# Designing a minibinder for fatty acid binding protein 6

An arginine sits among the aromatic and aliphatic side chains that line this site on fatty acid binding protein 6 from Acanthomorphata. All structures and binding effects here are computed predictions, and experiments might show otherwise.

Target sequence: MAFTGKYELESQENYEEFLEAIGLLKAKTDHKVVTEVVQDGNNFTWTQTIPNWTWSNSFTVGQECELATMTGAKFTAPVTMEGDKISIQFPQYHFTAEILEDKLVMNCITPGEKGVTLKRVSKRI

Starting binder: QEESEEESEEEMVRRLRRRREAILLSLLFFLQMMGFGDDGESPEDLEEQAREVAEREVEKAIEEAQ

A model of the two together, with the target as the first chain:
């Protein structure tokens, strides 16, 4: 329930530094990004929309979840809830998502002493 | 007892393949969840970029193990 809503990307920090840290130097985000979340208890449907493409994934917090990539490949990752944050640990970074002051706030944090944090804030629309 | 067991080459290769796949999938997940994509950046192009990154990480790990 707390996450349910539509959000538009409003700002981000350390975008290029984070992409460099994980090796994705060609990825860009110069366009409108809309995120729609539907939450029913621990069940989430997360949809990203950009001008020419929409992608959707469903997962259950508290379990190992089968997730799909943009090309349809499947993988399994444990999706947890840390307080009010959705969390997923990946080899390259730790992902979190939370609602702060009615905005969707996502962080991706690389490990180590020279860790880089990408922060993205999306306003509710 | 301190673990002194050396990882076999077969175990190392299997572990690195699993790591390669996990890295690939984490990069694809990131791109989708962050809404990366643009004119000239098809899902296939982004997947190829992610695959190249995952391959480099595995190659680095193999070199360091030698």
């Amino acid at each position: 329930m707390a996450f349910t809503g539509k959000y538009e990307l409003e700002s981000q920090e350390n975008y290029e530094e984070f992409l460099e840290a994980i090796g994705l130097l060609k990825a860009k985000t110069d366009h409108k990004v809309v995120t729609e979340v539907v939450q029913d208890g621990n069940n989430f449907t997360w949809t990203q929309t950009i001008p020419n493409w929409t992608w959707s994934n469903s997962f259950t917090v508290g379990q190992e979840c089968e997730l799909a990539t943009m090309t349809g490949a499947k993988f399994t990752a444990p999706v947890t809830m840390e307080g009010d944050k959705i969390s997923i640990q990946f080899p390259q970074y730790h992902f979190t998502a939370e609602i702060l002051e009615d905005k969707l706030v996502m962080n991706c944090i690389t490990p180590g002493e020279k860790g880089v944090t990408l922060k993205r804030v999306s306003k509710r629309i | 007892q301190e673990e002194s067991e050396e990882e076999s080459e077969e175990e190392m290769v299997r572990r690195l393949r699993r790591r390669r796949e996990a890295i690939l999938l984490s990069l694809l997940f990131f791109l989708q969840m962050m809404g990366f994509g643009d004119d000239g950046e098809s899902p296939e192009d982004l997947e190829e970029q992610a695959r190249e990154v995952a391959e480099r990480e595995v190659e680095k790990a193999i070199e360091e193990a030698q």

The 66-residue binder has two helices joined by a loop. Each variant is built on the running best, initially the starting binder, and compared with it. Residues belong to the binder unless marked as the target's.

## Helix 1 and the adjoining loop

L25W/F29K/L31V is predicted to be unfavorable for binding. In the running best, L25 lies against target F75, L31 against target L24 and M70, and F29 among target L67, F75, I88 and F90. The variant cannot be placed reliably on the target. Burying a lysine in the hydrophobic pocket around position 29 is a plausible cause.

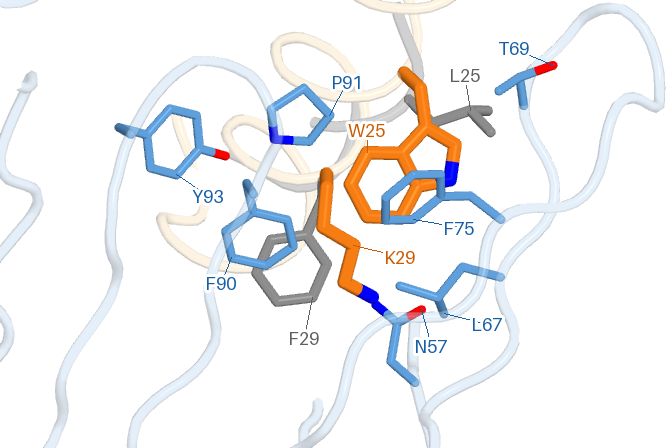
F29K and L25W, with old side chains in gray, new ones in orange and target residues, including L67, F75 and F90, in blue. These views use one predicted model apiece and draw its polar contacts as dashes; a bond that most other predictions lack is treated as absent in the text.

The A22E/L28V/G35A mutant is expected to bind the target just as the running best does, and is not kept. E22 only grazes target P91, on which alanine rested. V28 holds target T69 and adds target M70. In the loop, A35 trades a backbone hydrogen bond to target H31 for contact with target V33, so small gains and losses may cancel.

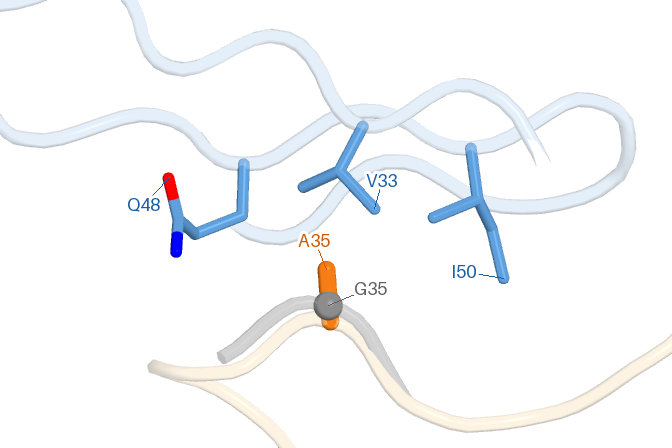
G35A with target V33, Q48 and I50.

My guess from the modelling is that Q32F/G35M/Q49W leaves binding about unchanged, so the running best stands. F32 stays on target W55, and M35 spreads across target Q48, I50, W53, W55 and M70. On helix 2, W49 lacks glutamine's hydrogen bonds to the backbone of target L25 and K26. The added nonpolar contact may only offset the lost polar bonds.

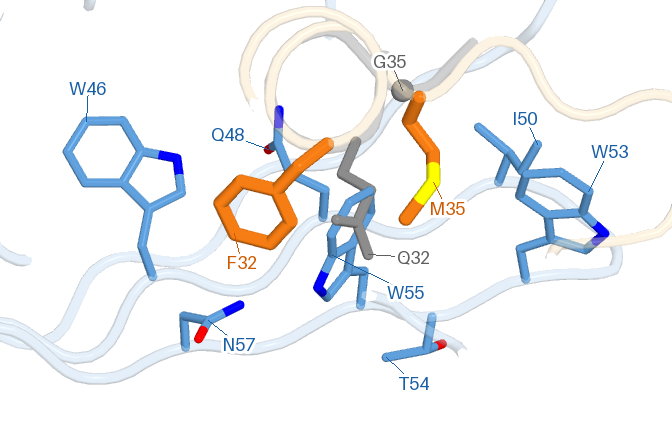
Q32F and G35M with target I50, W53 and W55.

L25R/E41D/E47D has no clear predicted effect on binding and is set aside. R25 lies on target F75 as leucine did, presumably through the nonpolar stem of its side chain. Loop residue 41 exchanges contact with target K26 for a backbone hydrogen bond to target W53. The shorter D47 still touches target T71 but loses its hydrogen bond there.

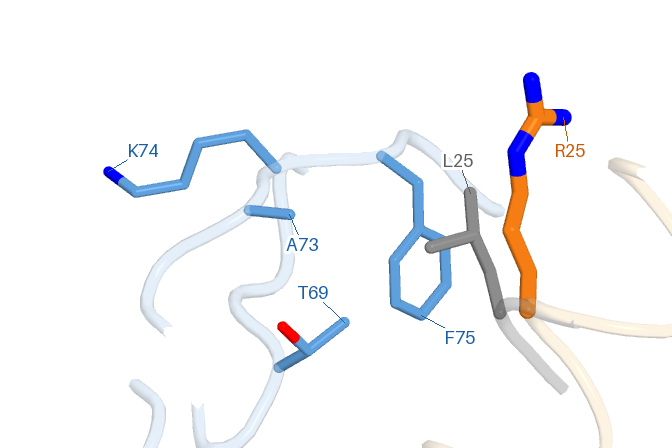
L25R with target T69, A73 and F75.

## The hydrophobic core and its borders

The L27F/L28K/F29S mutant is expected to bind far less avidly than the running best. The edits replace L27 on target I22 and L24, L28 on target T69, and the ring of F29. No dependable binding geometry emerges. Serine would leave the pocket at 29 largely empty, though the other edits may share the blame.

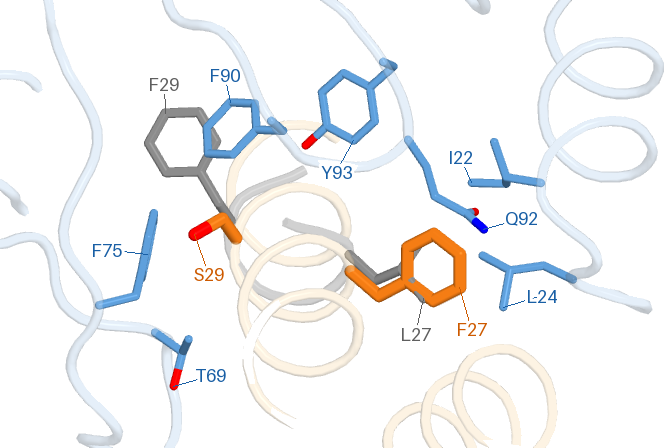
F29S and L27F with target I22, L24, F75 and F90.

The prediction suggests that L27D/F36V/E57H leaves binding about where it is, and the edits are dropped. D27 loses target I22, keeps target L24 and hydrogen-bonds to target Q92, as does H57 from helix 2. In the loop, V36 touches target A27 in place of target Y15 and T29. Position 27 may tolerate a charge because a polar partner is within reach.

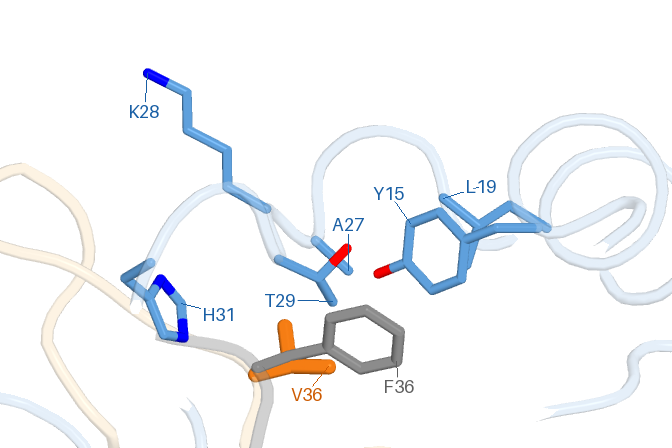
F36V with target Y15, A27 and T29.

For F30M/L31I/Q49E, the computed effect on binding is about neutral, and nothing carries forward. M30 keeps target F18, I22 and Y93 but gives up the ring's reach to target L19, L24, C108 and L118. I31 keeps leucine's partners, while E49 preserves the hydrogen bonds to the target backbone and adds packing against target L25. A flexible hydrophobic residue seems adequate at 30, at least in this combination.

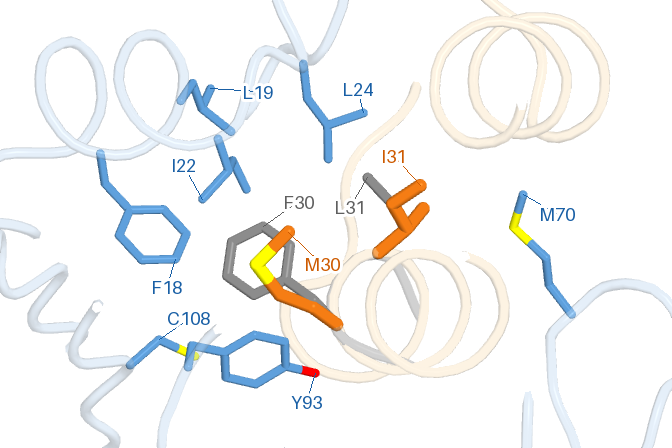
F30M and L31I with target F18, I22, M70 and Y93.

The F29V/M33S/M34V mutant should, by prediction, bind less avidly than the running best. All the edits shorten core side chains: F29 in its pocket, M33 against target W46, and M34 against target F95 and the site's arginine, R120. The variant's placement is uncertain, but a loss of deep packing is a reasonable inference.

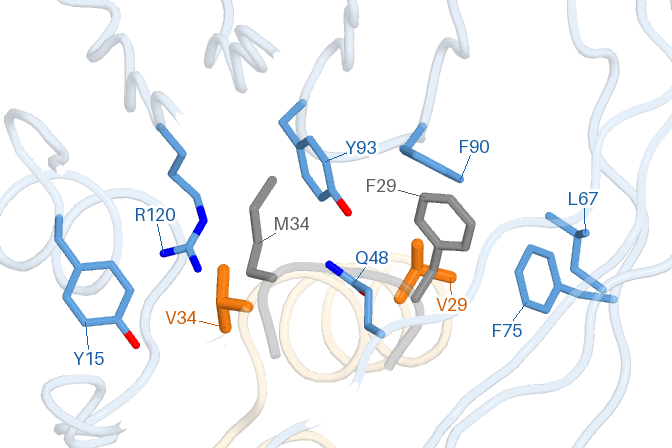
M34V and F29V with target F75, F90 and R120.

My reading of the model is that I23H/M34Q/V53Y weakens binding. In the running best, I23 rests on target P91 and Q92, and V53 of helix 2 sits against target G23. With no trustworthy complex for the variant, the cause stays open. Added polarity at 23 or 34 could spoil nonpolar packing, or tyrosine could crowd the target at 53.

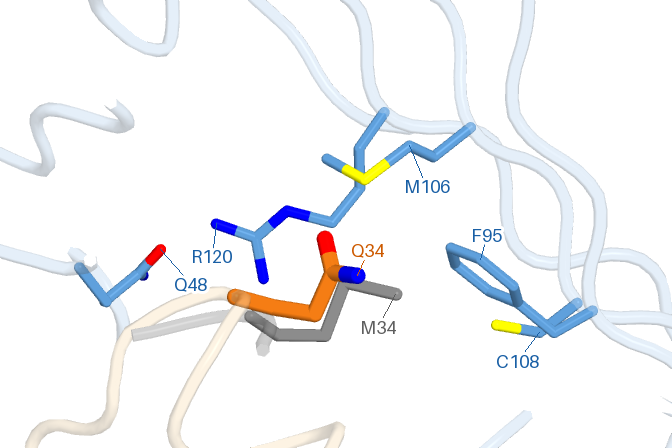
M34Q with target F95, M106 and R120.

I23R/L28Q/R56L is modelled as unfavorable for binding. R56 on helix 2 only brushes target G23, whereas I23 and L28 make closer contacts, with target P91 and T69 respectively. The variant has no reliable bound structure. Replacing those aliphatic side chains with charged or polar ones seems the likelier cost.

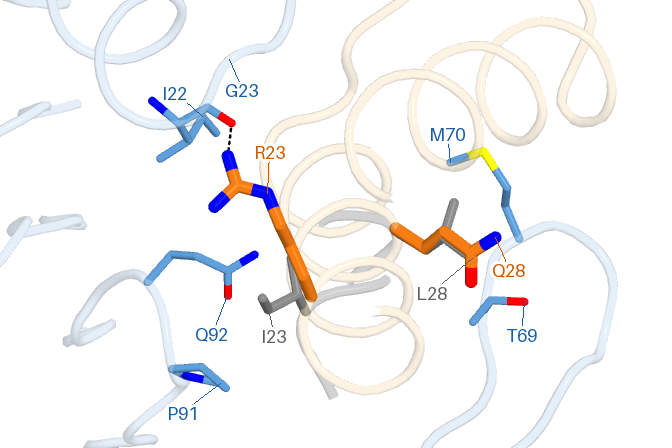
I23R and L28Q with target T69, M70, P91 and Q92.

## Contacts along the target's strands and loops

The A22K/S26T/L31I mutant is predicted to bind much as the running best does, and is not retained. K22 hydrogen-bonds to the backbone of target T76. T26 keeps serine's contacts with target F90 and Y93 and adds target F75 and P91, while I31 again matches leucine. Elsewhere, Q49 loses target L24. The added contacts bring no evident net benefit.

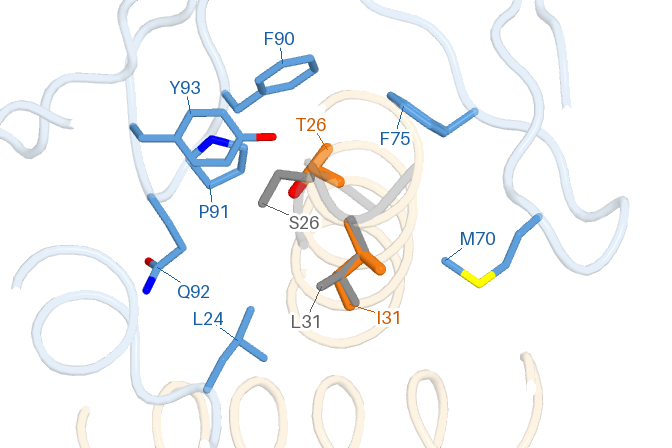
S26T and L31I with target L24, M70, F75 and F90.

My guess, given the prediction, is that A22M/Q32R/Q49E greatly strengthens binding, and it becomes the running best. M22 reaches target F75 as well as P91. R32 keeps target W55 and T69 and adds target W53 and M70, plausibly because its long chain and flat, charged tip suit tryptophan rings. E49 retains the hydrogen bonds to target L25 and K26.

Nearby, L28 gains a backbone-to-backbone hydrogen bond with target M70, although E47 loses its bond to target T71. Q49E also appears in an earlier neutral variant, which points toward 22 and 32 without isolating either.

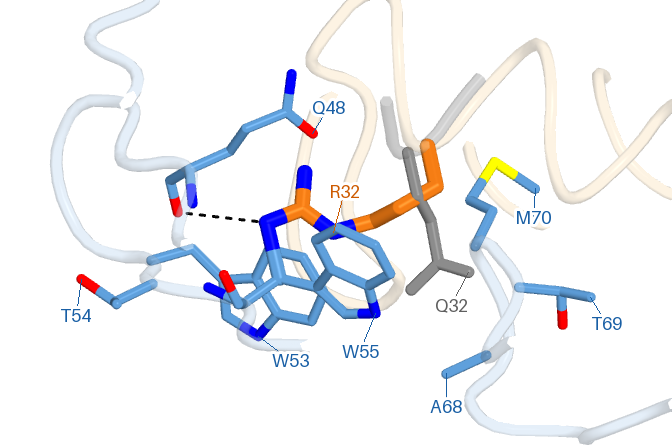
Q32R with target W53, W55, T69 and M70.

E9P/R32Q/D38G is computed to be strongly unfavorable for binding. Q32 loses target W53, despite hydrogen-bonding to the backbone of target M70, and G38 only skims the same tryptophan, on which D38 rested. M22 loses target F75, and the backbone bond from L28 to target M70 disappears. This fits a useful role for R32, but proline could also disturb helix 1, even though position 9 has no lasting target contact.

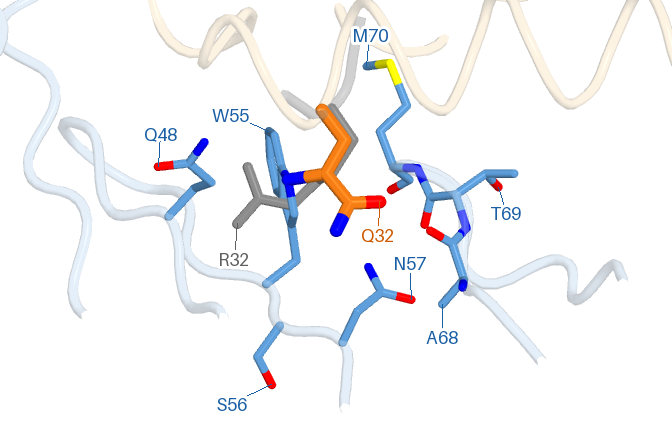
R32Q with target W55, T69 and M70.

The M22N/G35L/E49F mutant is expected to bind much less avidly than the running best. No credible bound arrangement is found, so only the old contacts offer clues. Asparagine is a short, polar substitute for methionine on target F75 and P91, and a phenylalanine side chain cannot hydrogen-bond to target L25 and K26. Leucine might strain the loop, though alanine and methionine are tolerated at 35.

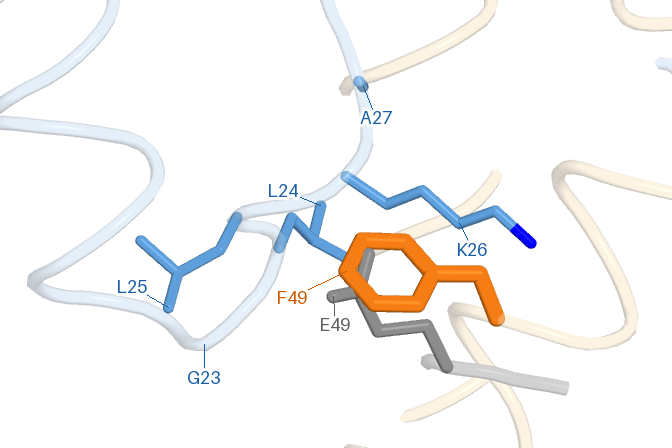
E49F with target L24, L25 and K26.

The modelling suggests that F29W/P43V/V58I strengthens binding, and all three edits join the running best. W29 keeps target L67, F75, I88 and F90 and extends to target F95. V43 touches target M70 as proline did, and position 58 makes no steady contact before or after. Fuller packing by the larger ring is the likeliest explanation, though it is not tested alone. The gain comes despite M34 losing its backbone hydrogen bond to target R120.

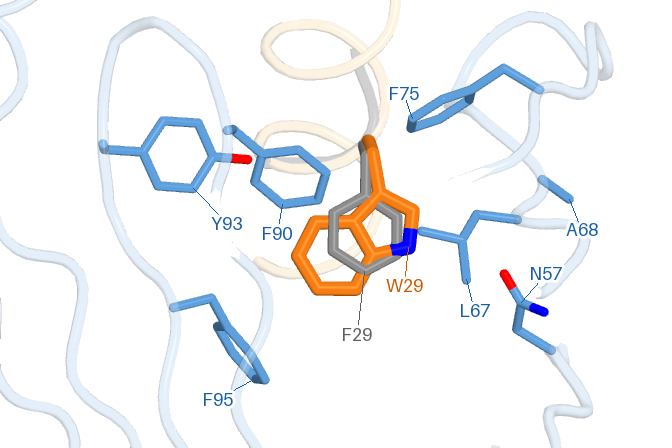
F29W with target L67, F75, F90 and F95.

I23D/D38M/E49W is predicted to be highly unfavorable for binding. D23 loses target P91, and W49 gives up the hydrogen bonds to target L25 and K26. M38 gains packing on target I50 and W53, but in the core M33 loses target F95 and M34 loses target Y15 and L118. Since tryptophan at 49 is tolerated in an earlier combination, the charge at 23 or the changed background may matter more.

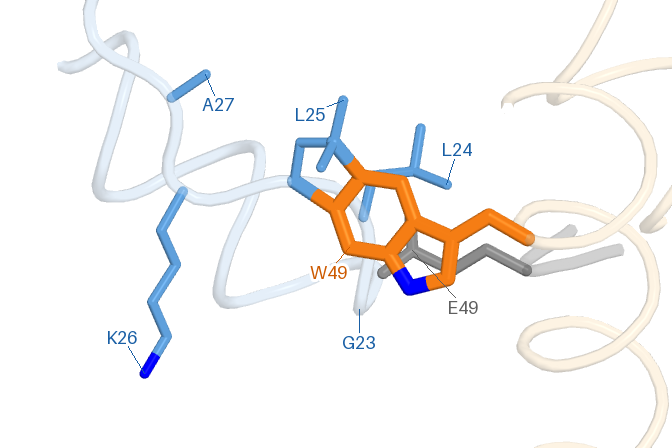
E49W with target L24, L25 and K26.

## The whole interface

The best design carries A22M/F29W/Q32R/P43V/Q49E/V58I. It is predicted to bind far better than the starting binder, and its interface is modelled with confidence.

Final sequence: QEESEEESEEEMVRRLRRRREMILLSLLWFLRMMGFGDDGESVEDLEEEAREVAEREIEKAIEEAQ

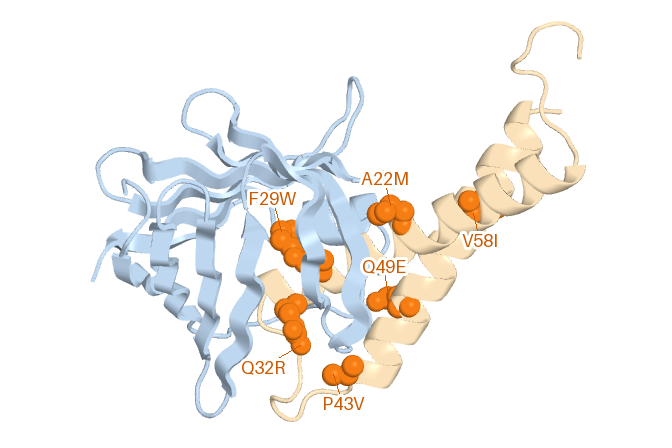
The final complex, with the target in pale blue, the binder in pale orange and side chains that differ from the start as orange spheres.

The predictions favor an interface carried by a mostly hydrophobic stretch of helix 1, although each positional preference is inferred from grouped edits. Position 29 suits a large aromatic, with tryptophan reaching target F95. Phenylalanine or methionine serves at 30, leucine or isoleucine at 31, and methionines at 33 and 34 complete the core.

Around that core, the predictions favor methionine at 22, isoleucine at 23, an aliphatic residue at 28 and arginine at 32 against target W55. On helix 2, glutamate or glutamine at 49 can hydrogen-bond to the backbone of target L25 and K26. Positions 25, 27 and 36 appear more forgiving.

The changes to avoid, on these predictions, are small or charged side chains at 29, shorter or more polar ones at 33 and 34, and polar or charged ones at 23 and 28. Aromatics at 49 appear in no improved variant, and extra loop contact seems a poor trade for packing in the core.